# Minibinder swaps against an Activator of Hsp90 ATPase homologue domain

The target was the Activator of Hsp90 ATPase homologue 1/2-like C-terminal domain-containing protein from Gammaproteobacteria.

Target sequence: MENIHHHIVIESTPEKLFQAITSSEGLSSWWTKAEATQEIGENLSFFFGPQCDHKMEMELISLEANRKVVWQCVEGPWAEMGHFSFVIKEADRGAALSFTHEGWPEMGAFFGHCNCKWGLFLGLSLKSYLETGKGVPHPNEQNI

Starting binder: MSEEEFLRFLERAAERILRYFIESGREPSLYSILDAIFARFSDAGGFYAYFFFSEARKIIRRLLRRLRR

Predicted starting complex, target first:
């Protein structure tokens, strides 16, 4: 089993980073249109396509204020894989985010594509959202 | 490419890949078909898996039933 992993430092606070990953407004600003929940065991919904009519669902597995968020895809292309994990730590010049997506069968083309897309969304869109107020969420992200 | 053109393209690609897997004795799955699609079409693949996964799953299941009968 293989993991996708990304580590970034963002010139923002752990609190703002946590809100960006856990709120509907936050997620919609850097990744895609989202309907978030703060209740363990409930599902977040994410909407894709130019008309936001393709829904994906993530179960909220764990939520530790300003420190950690864990999702499991329950409906979507990653339903056969493991947890998404967002771990937040204070850093010298802001906040550090460690992202992991576990349970990939292999490092094939699908793995590589998603690894690249997560790098773009986390390293460019999320970072820009938190540092400047503007991200580049779906459907306006750069195609790869 | 329009959504309709993409869905037709996806169905044709999935059918070719499924036939190859079945003829070569490999067991196809949603993961293995998506991986083969990304291997072939990764330059347009930014919205394939995230955007059309439910349609891809339906297409794959329909084709598997048809090809195995």
């Amino acid at each position: 089993m293989e993991n996708i992993h990304h580590h970034i430092v963002i010139e923002s606070t752990p609190e703002k980073l946590f809100q960006a990953i856990t709120s509907s407004e936050g997620l919609s600003s850097w990744w895609t249109k989202a309907e978030a929940t703060q209740e363990i065991g409930e599902n977040l919904s994410f909407f894709f396509g130019p008309q936001c009519d393709h829904k994906m669902e993530m179960e909220l597995i764990s939520l530790e204020a300003n420190r950690k968020v864990v999702w499991q895809c329950v409906e979507g292309p990653w339903a056969e894989m493991g947890h998404f994990s967002f771990v937040i730590k204070e850093a010298d010049r802001g906040a550090a985010l460690s992202f992991t997506h576990e349970g990939w069968p292999e490092m094939g083309a699908f793995f590589g594509h998603c690894n690249c897309k997560w790098g773009l969304f986390l390293g460019l869109s999320l970072k820009s959202y938190l540092e400047t107020g503007k991200g580049v969420p779906h459907p306006n992200e750069q195609n790869i | 490419m329009s959504e309709e053109e993409f869905l037709r393209f996806l169905e044709r690609a999935a059918e070719r890949i499924l036939r190859y897997f079945i003829e070569s004795g490999r067991e196809p799955s949603l993961y293995s078909i998506l991986d083969a699609i990304f291997a072939r079409f990764s330059d347009a693949g930014g919205f394939y898996a995230y955007f059309f996964f439910s349609e891809a799953r339906k297409i794959i299941r329909r084709l598997l039933r048809r090809l195995r009968r």

Every structure and binding outcome here came from computation, and none was measured.

## Binder helix 2 and the approach to helix 3

The first candidate combined Y48D and R57K and was predicted to bind more tightly than the starting binder. In a binder loop, Tyr48 had lacked a stable contact, whereas Asp48 hydrogen-bonded to target His54 and the Gly49 backbone. On helix 3, Arg57 had only grazed target Glu75 and Gly76, while Lys57 donated a hydrogen bond to the target's Pro77 backbone. The new polar links may have helped, though the binder also shifted position. Both swaps entered the baseline.

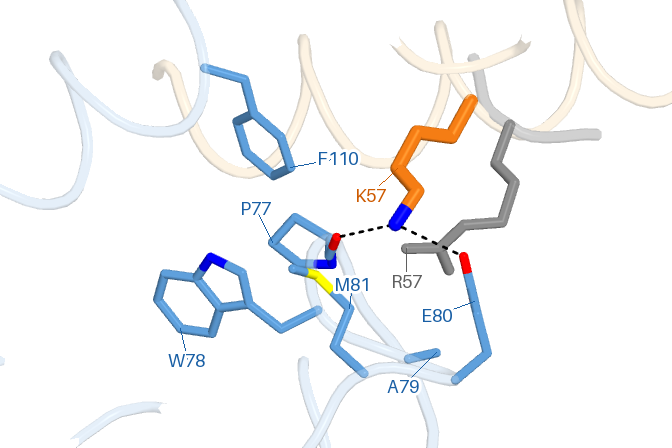
R57K near target Pro77, Glu80 and Phe110, with the old binder overlaid on the new pose, the old side chain gray, the new one orange and target residues blue. Only one of the repeated predictions is pictured each time, with dashes for its possible hydrogen bonds; the text goes by what most predictions agree on, which may be fewer bonds.

D35R, on helix 2, was predicted to weaken binding sharply. Binder Asp35 had hydrogen-bonded to the backbone of target Ala109 and Phe110, and with arginine no reliable pose emerged. A carboxylate suits the exposed amides at the start of a helix, and that role probably outweighed any repulsion from target Glu106.

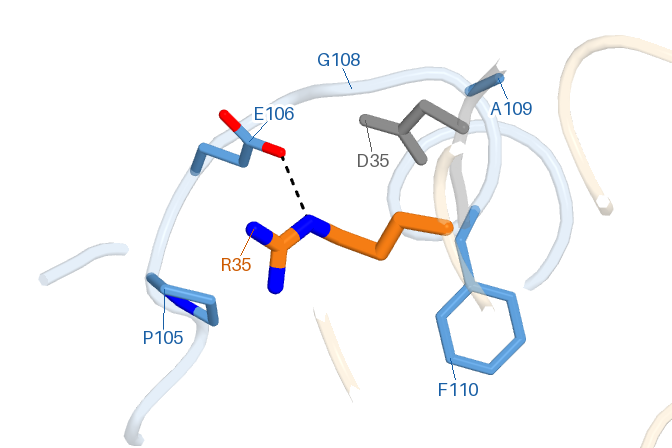
D35R beside target Glu106, Gly108, Ala109 and Phe110.

The candidate carrying D48S, A49V and F53L was inferior by the score. Binder Ser48 merely brushed target His54, lacking both of the aspartate's hydrogen bonds. On helix 3, Val49 lost alanine's contact with target His113, and Leu53 kept target Phe110 but traded His113 for Pro77. Any of these losses could have contributed.

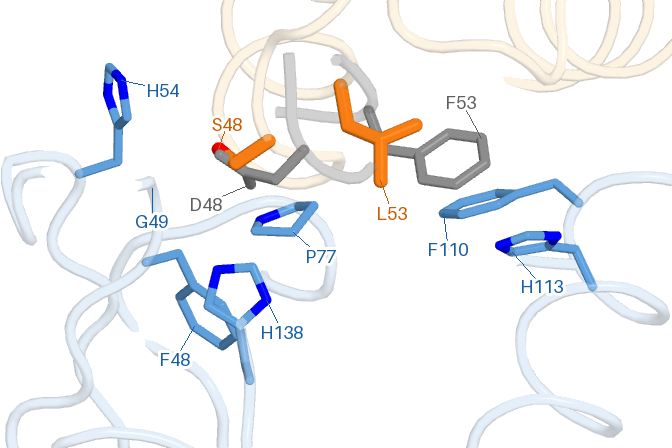
F53L and D48S with target Gly49, His54, Pro77, Phe110 and His113.

Together, I33L, L34A and A39V on helix 2 were predicted to strengthen binding greatly. Binder position 33 stayed off the target, Ala34 gave up leucine's packing on target Phe110, and Val39 just reached target Ala109. Elsewhere, binder Leu30 met target Glu80, and binder Tyr31 left the target's Phe110 for its Met81 and Trp104. The helix may have seated better, but no single swap could be credited. This became the baseline.

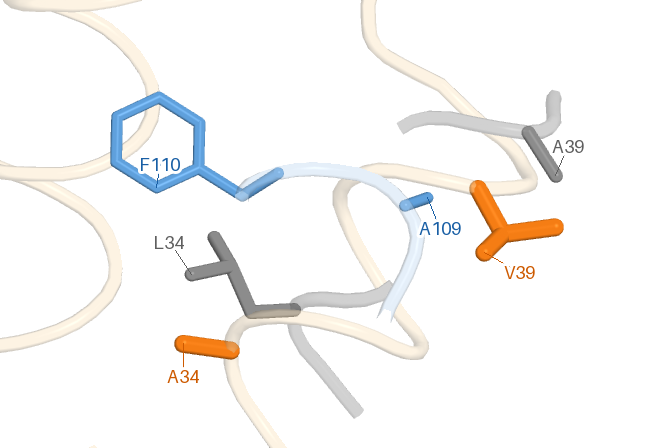
L34A and A39V beside target Ala109 and Phe110.

## Binder helix 3 and neighbouring positions on helix 2

With F51K, the candidate was predicted to bind more weakly. Binder Phe51 had rested against target His54. Lysine kept that contact and added a hydrogen bond through its backbone, yet a flexible, charged chain was probably a poorer partner for histidine than an aromatic ring.

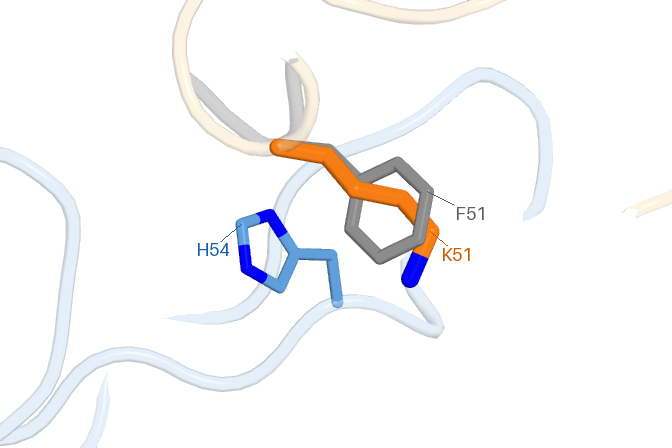
F51K against target His54.

D43S left predicted binding essentially unchanged and was not kept. Neither aspartate nor serine at this helix 2 position made a lasting contact with the target.

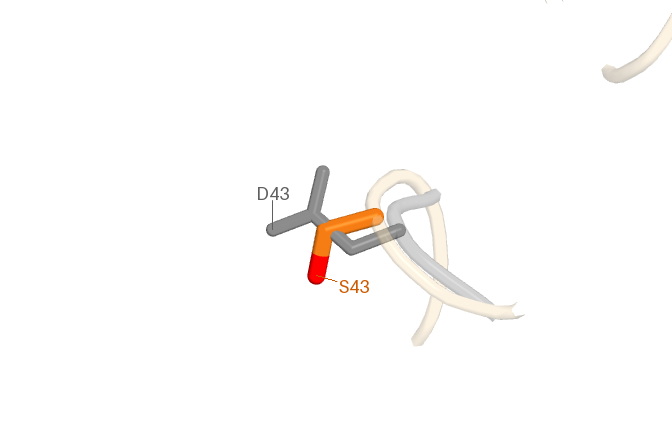
D43S, with no target residue close enough to draw.

A candidate with D48N, Y50G and R61N was far inferior by the score. Binder Tyr50 had packed against target Phe48, Met56, Pro77, Trp78 and Phe110, of which glycine only grazed Phe48. Asn61 lost arginine's salt bridge to target Glu80. In a shifted pose, binder Asn48 hydrogen-bonded to target His138 and Glu141 instead of His54. Emptying a hydrophobic site with helix-destabilizing glycine was a plausible cause, though it was not tested alone.

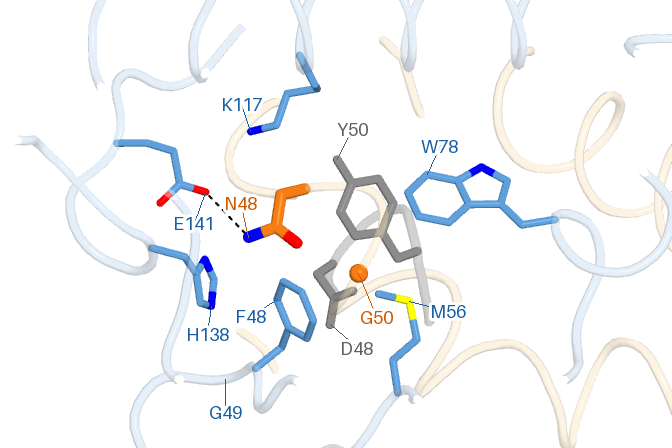
Y50G and D48N with target Phe48, Met56, Trp78, His138 and Glu141.

F38Y made no appreciable difference to the score. On binder helix 2, tyrosine preserved phenylalanine's packing against target Ala109, Phe110 and His113 and added a hydrogen bond to His113. That bond may only have repaid the cost of taking the hydroxyl out of water. The baseline kept Phe38.

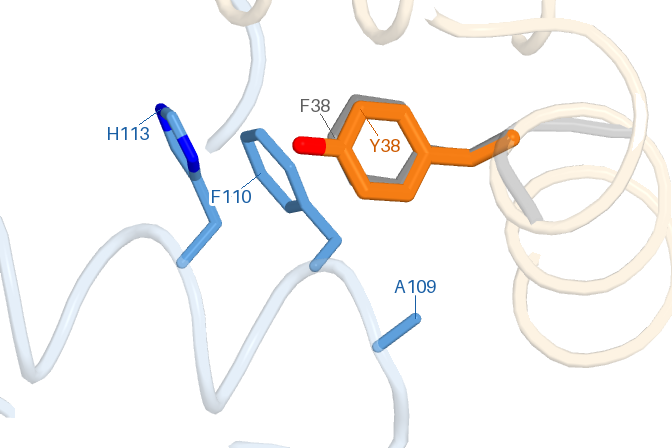
F38Y against target Ala109, Phe110 and His113.

Combining F38Y with F51E and F52Q was predicted to weaken binding severely. Binder Tyr38 behaved as before, and position 52 had no stable target contact with either residue. Glu51 still lay on target His54 but brought negative charge near target Asp53. The links from binder Asp48 to target His54 and binder Lys58 to target Glu75 also disappeared. Since F38Y alone was neutral, suspicion fell on the other swaps, especially the charged replacement for Phe51.

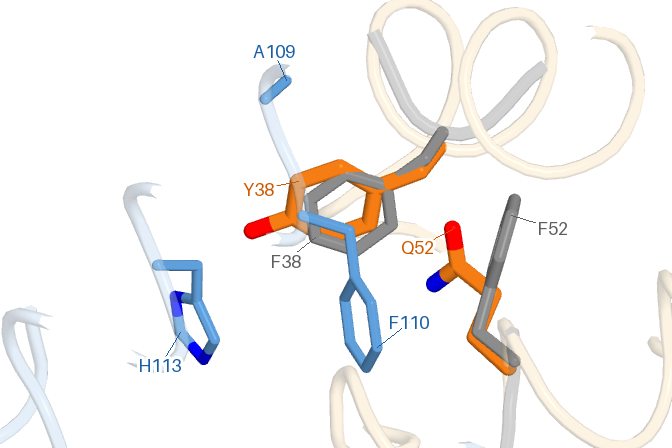
F38Y and F52Q, with target Ala109, Phe110 and His113.

The R65E candidate scored about level with the baseline and was set aside. This position, late in helix 3, engaged the target with neither charge, although binder Leu30 lost touch with target Glu80.

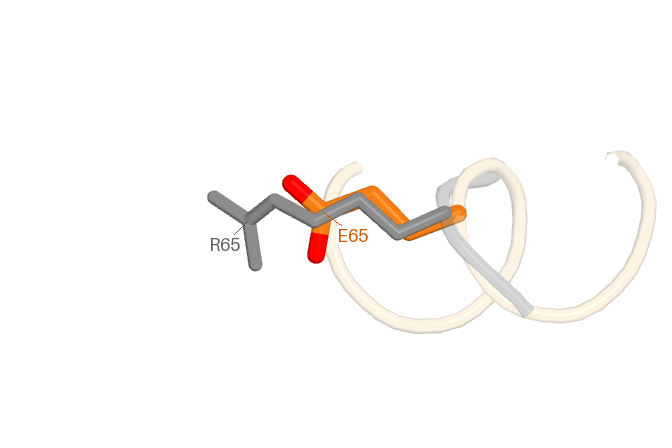
R65E, with no target residue within drawing distance.

Y50W paired with S54M was predicted to bind more weakly. Binder Trp50 retained target Phe48, Met56 and Pro77 and reached His54, but lost Trp78 and Phe110. Binder Met54 lay on target Gly76 and Pro77, as serine had. Binder Asp48 lost its bond to target His54 and approached the like-charged target Glu141. The added bulk may have fitted this surface poorly.

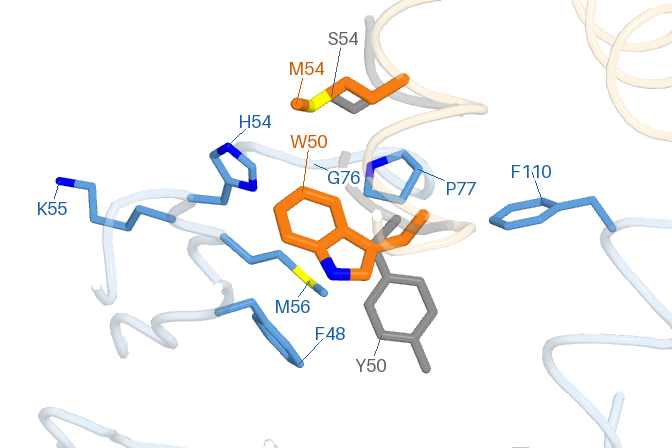
Y50W and S54M with target Phe48, His54, Met56, Gly76, Pro77 and Phe110.

## Binder position 31 and the surrounding interface

The candidate with Y31I and Y50F was markedly inferior by the score. On helix 2, binder Tyr31 had covered target Met81, Trp104, Pro105 and Glu106 and hydrogen-bonded to the Glu106 backbone. Isoleucine reached only target Pro105 and Phe110. Binder Phe50 lost target Met56 and Phe110, and binder Phe38 lost target Phe110 and His113. Thinner packing across several sites probably accounted for the drop.

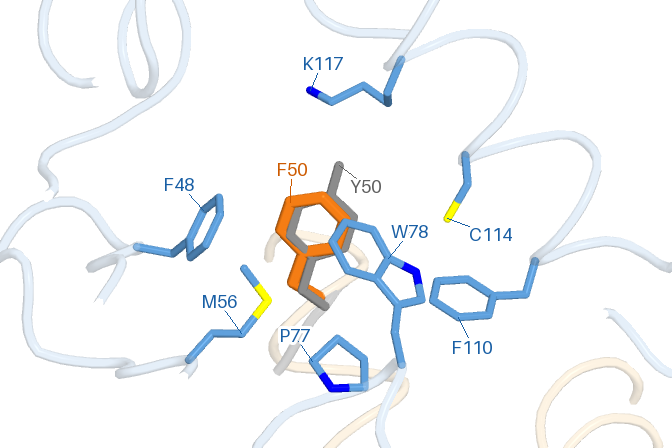
Y50F among target Phe48, Met56, Pro77, Trp78 and Phe110.

P28L was predicted to strengthen binding. Neither residue at this binder loop position held a contact with the target, but nearby binder Ser32 gained a hydrogen bond to target Glu106. Removing proline's backbone constraint may have let helix 2 settle differently. The swap joined the baseline.

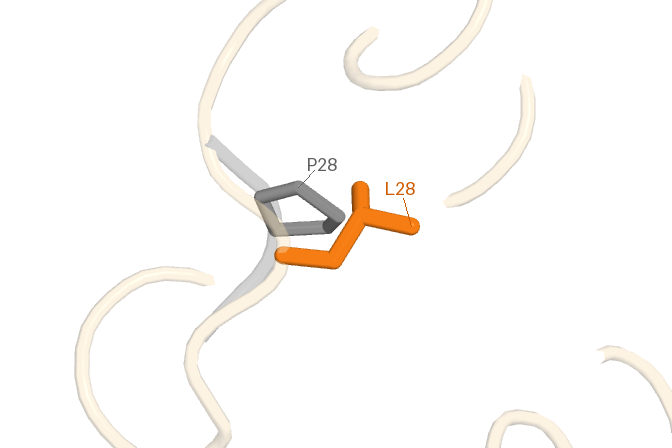
P28L, with no target residue near enough to show.

D48Y with K57F was predicted to bind far more weakly. Binder Asp48 had hydrogen-bonded to target His54, while Lys57 had bonded to the target's Pro77 backbone and formed a salt bridge with its Glu80. Neither aromatic replacement found a steady partner. The binder moved, and its Tyr31 and Ser32 lost their hydrogen bonds to target Glu106. The polar pair had apparently helped hold the pose.

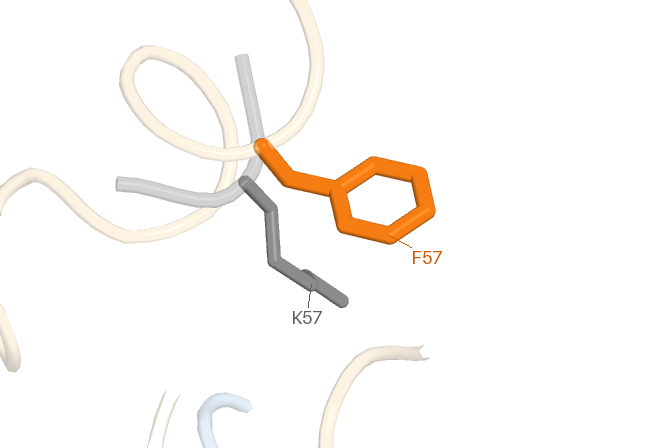
K57F, with the old binder overlaid on the new pose and no target residue close enough to draw.

Y31K, F51Y and K58H together produced a steep fall in the score. No dependable pose remained, so new contacts could not be assigned. The swaps removed the binder's ring from the target's Met81 and Trp104 patch, altered the ring on target His54, and replaced the lysine paired with target Glu75. Lysine on that largely nonpolar patch was a likely liability.

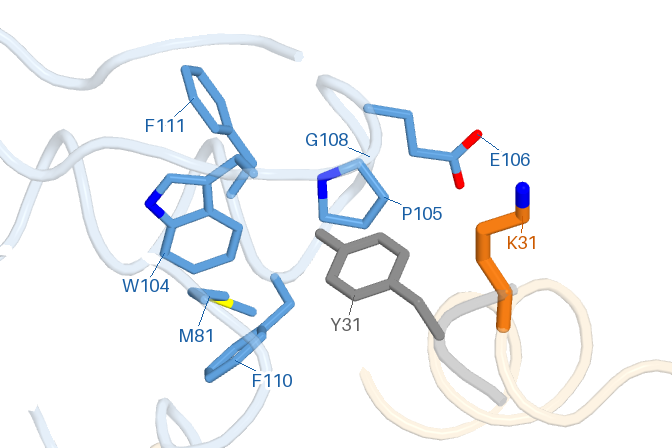
Y31K near target Met81, Trp104, Pro105 and Glu106.

The Y31F and V39I candidate was predicted to bind about as tightly as the baseline, which stayed in place. Binder Phe31 kept tyrosine's packing partners without its hydrogen bond, suggesting that the ring mattered more than the hydroxyl. Binder Ile39 packed more fully on target Ala109 than valine had, while binder Lys57 lost its salt bridge to target Glu80.

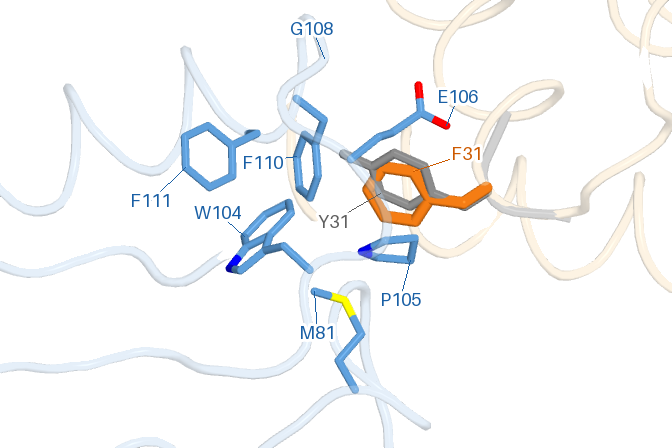
Y31F against target Met81, Trp104, Pro105 and Glu106.

Pairing Y31K with A49Y was predicted to weaken binding drastically, and the pose again became uncertain. Binder Ala49 had sat against target His113, where tyrosine might have been too large. Both candidates with Lys31 lacked a reliable pose, pointing to the loss of the Tyr31 ring, although Y31K was never tried alone.

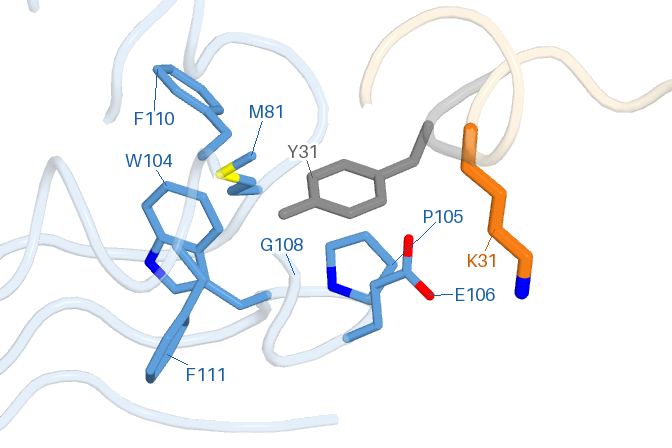
Y31K beside target Met81, Trp104, Pro105 and Phe110.

Y31F, Y50V and F51Y together were neither superior nor inferior by the score and were not adopted. Binder Phe31 again preserved the packing, and Tyr51 stayed on target His54. Binder Val50 touched target Phe48, Pro77 and Trp78, losing Met56 and Phe110 just as Phe50 had. This suggested that position 50 could tolerate a smaller hydrophobe, and that Y31I was the likelier problem in the earlier Y31I and Y50F pair.

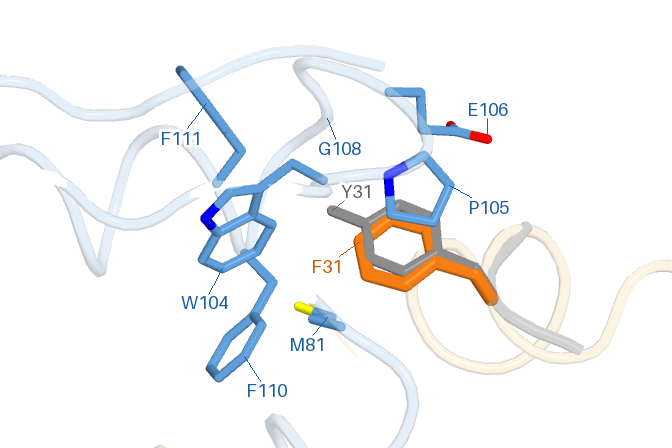
Y31F with target Met81, Trp104, Pro105 and Glu106.

## The interface as a whole

The best design was the baseline carrying P28L, I33L, L34A, A39V, Y48D and R57K. It had a confidently modelled interface and was predicted to bind much more tightly than the starting binder.

Final binder: MSEEEFLRFLERAAERILRYFIESGRELSLYSLADAIFVRFSDAGGFDAYFFFSEAKKIIRRLLRRLRR

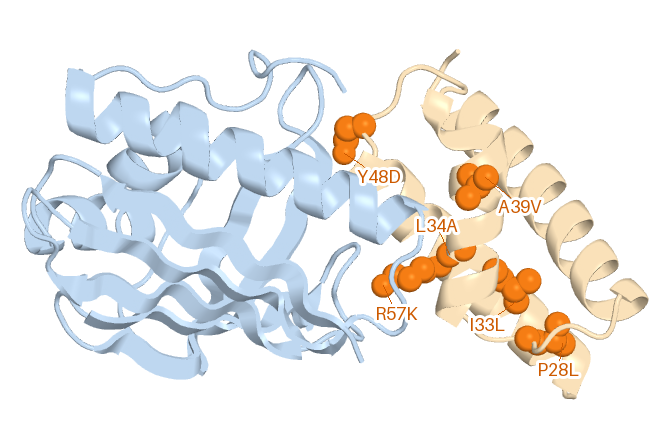
The final complex, with the target pale blue, the binder pale orange and side chains that differ from the start as orange spheres.

On binder helix 2, the predictions favored an aromatic ring at 31 over target Met81, Trp104 and Pro105, and aspartate at 35 against the target's Ala109 and Phe110 backbone. Phenylalanine or tyrosine served at 38, beside target His113. Leucine was preferred to proline at 28, and Leu33, Ala34 and Val39 were favored as a group.

In and around helix 3, the predictions favored a hydrophobe at 50 against target Phe48, Pro77 and Trp78, with tyrosine retained and valine tolerated in combination. Target His54 was best met by binder Asp48 and an aromatic ring at 51. The best design also kept small residues at 49 and 54, Phe53 on target Pro77 and Phe110, and positive charges at 57, 58 and 61 facing target Glu75 and Glu80.

The clearest swaps to avoid, by prediction, were arginine at 35 and lysine at 51. Evidence from combined swaps also argued against lysine or isoleucine at 31, glycine or tryptophan at 50, glutamate at 51, and aromatic replacements for the Asp48 and Lys57 pair.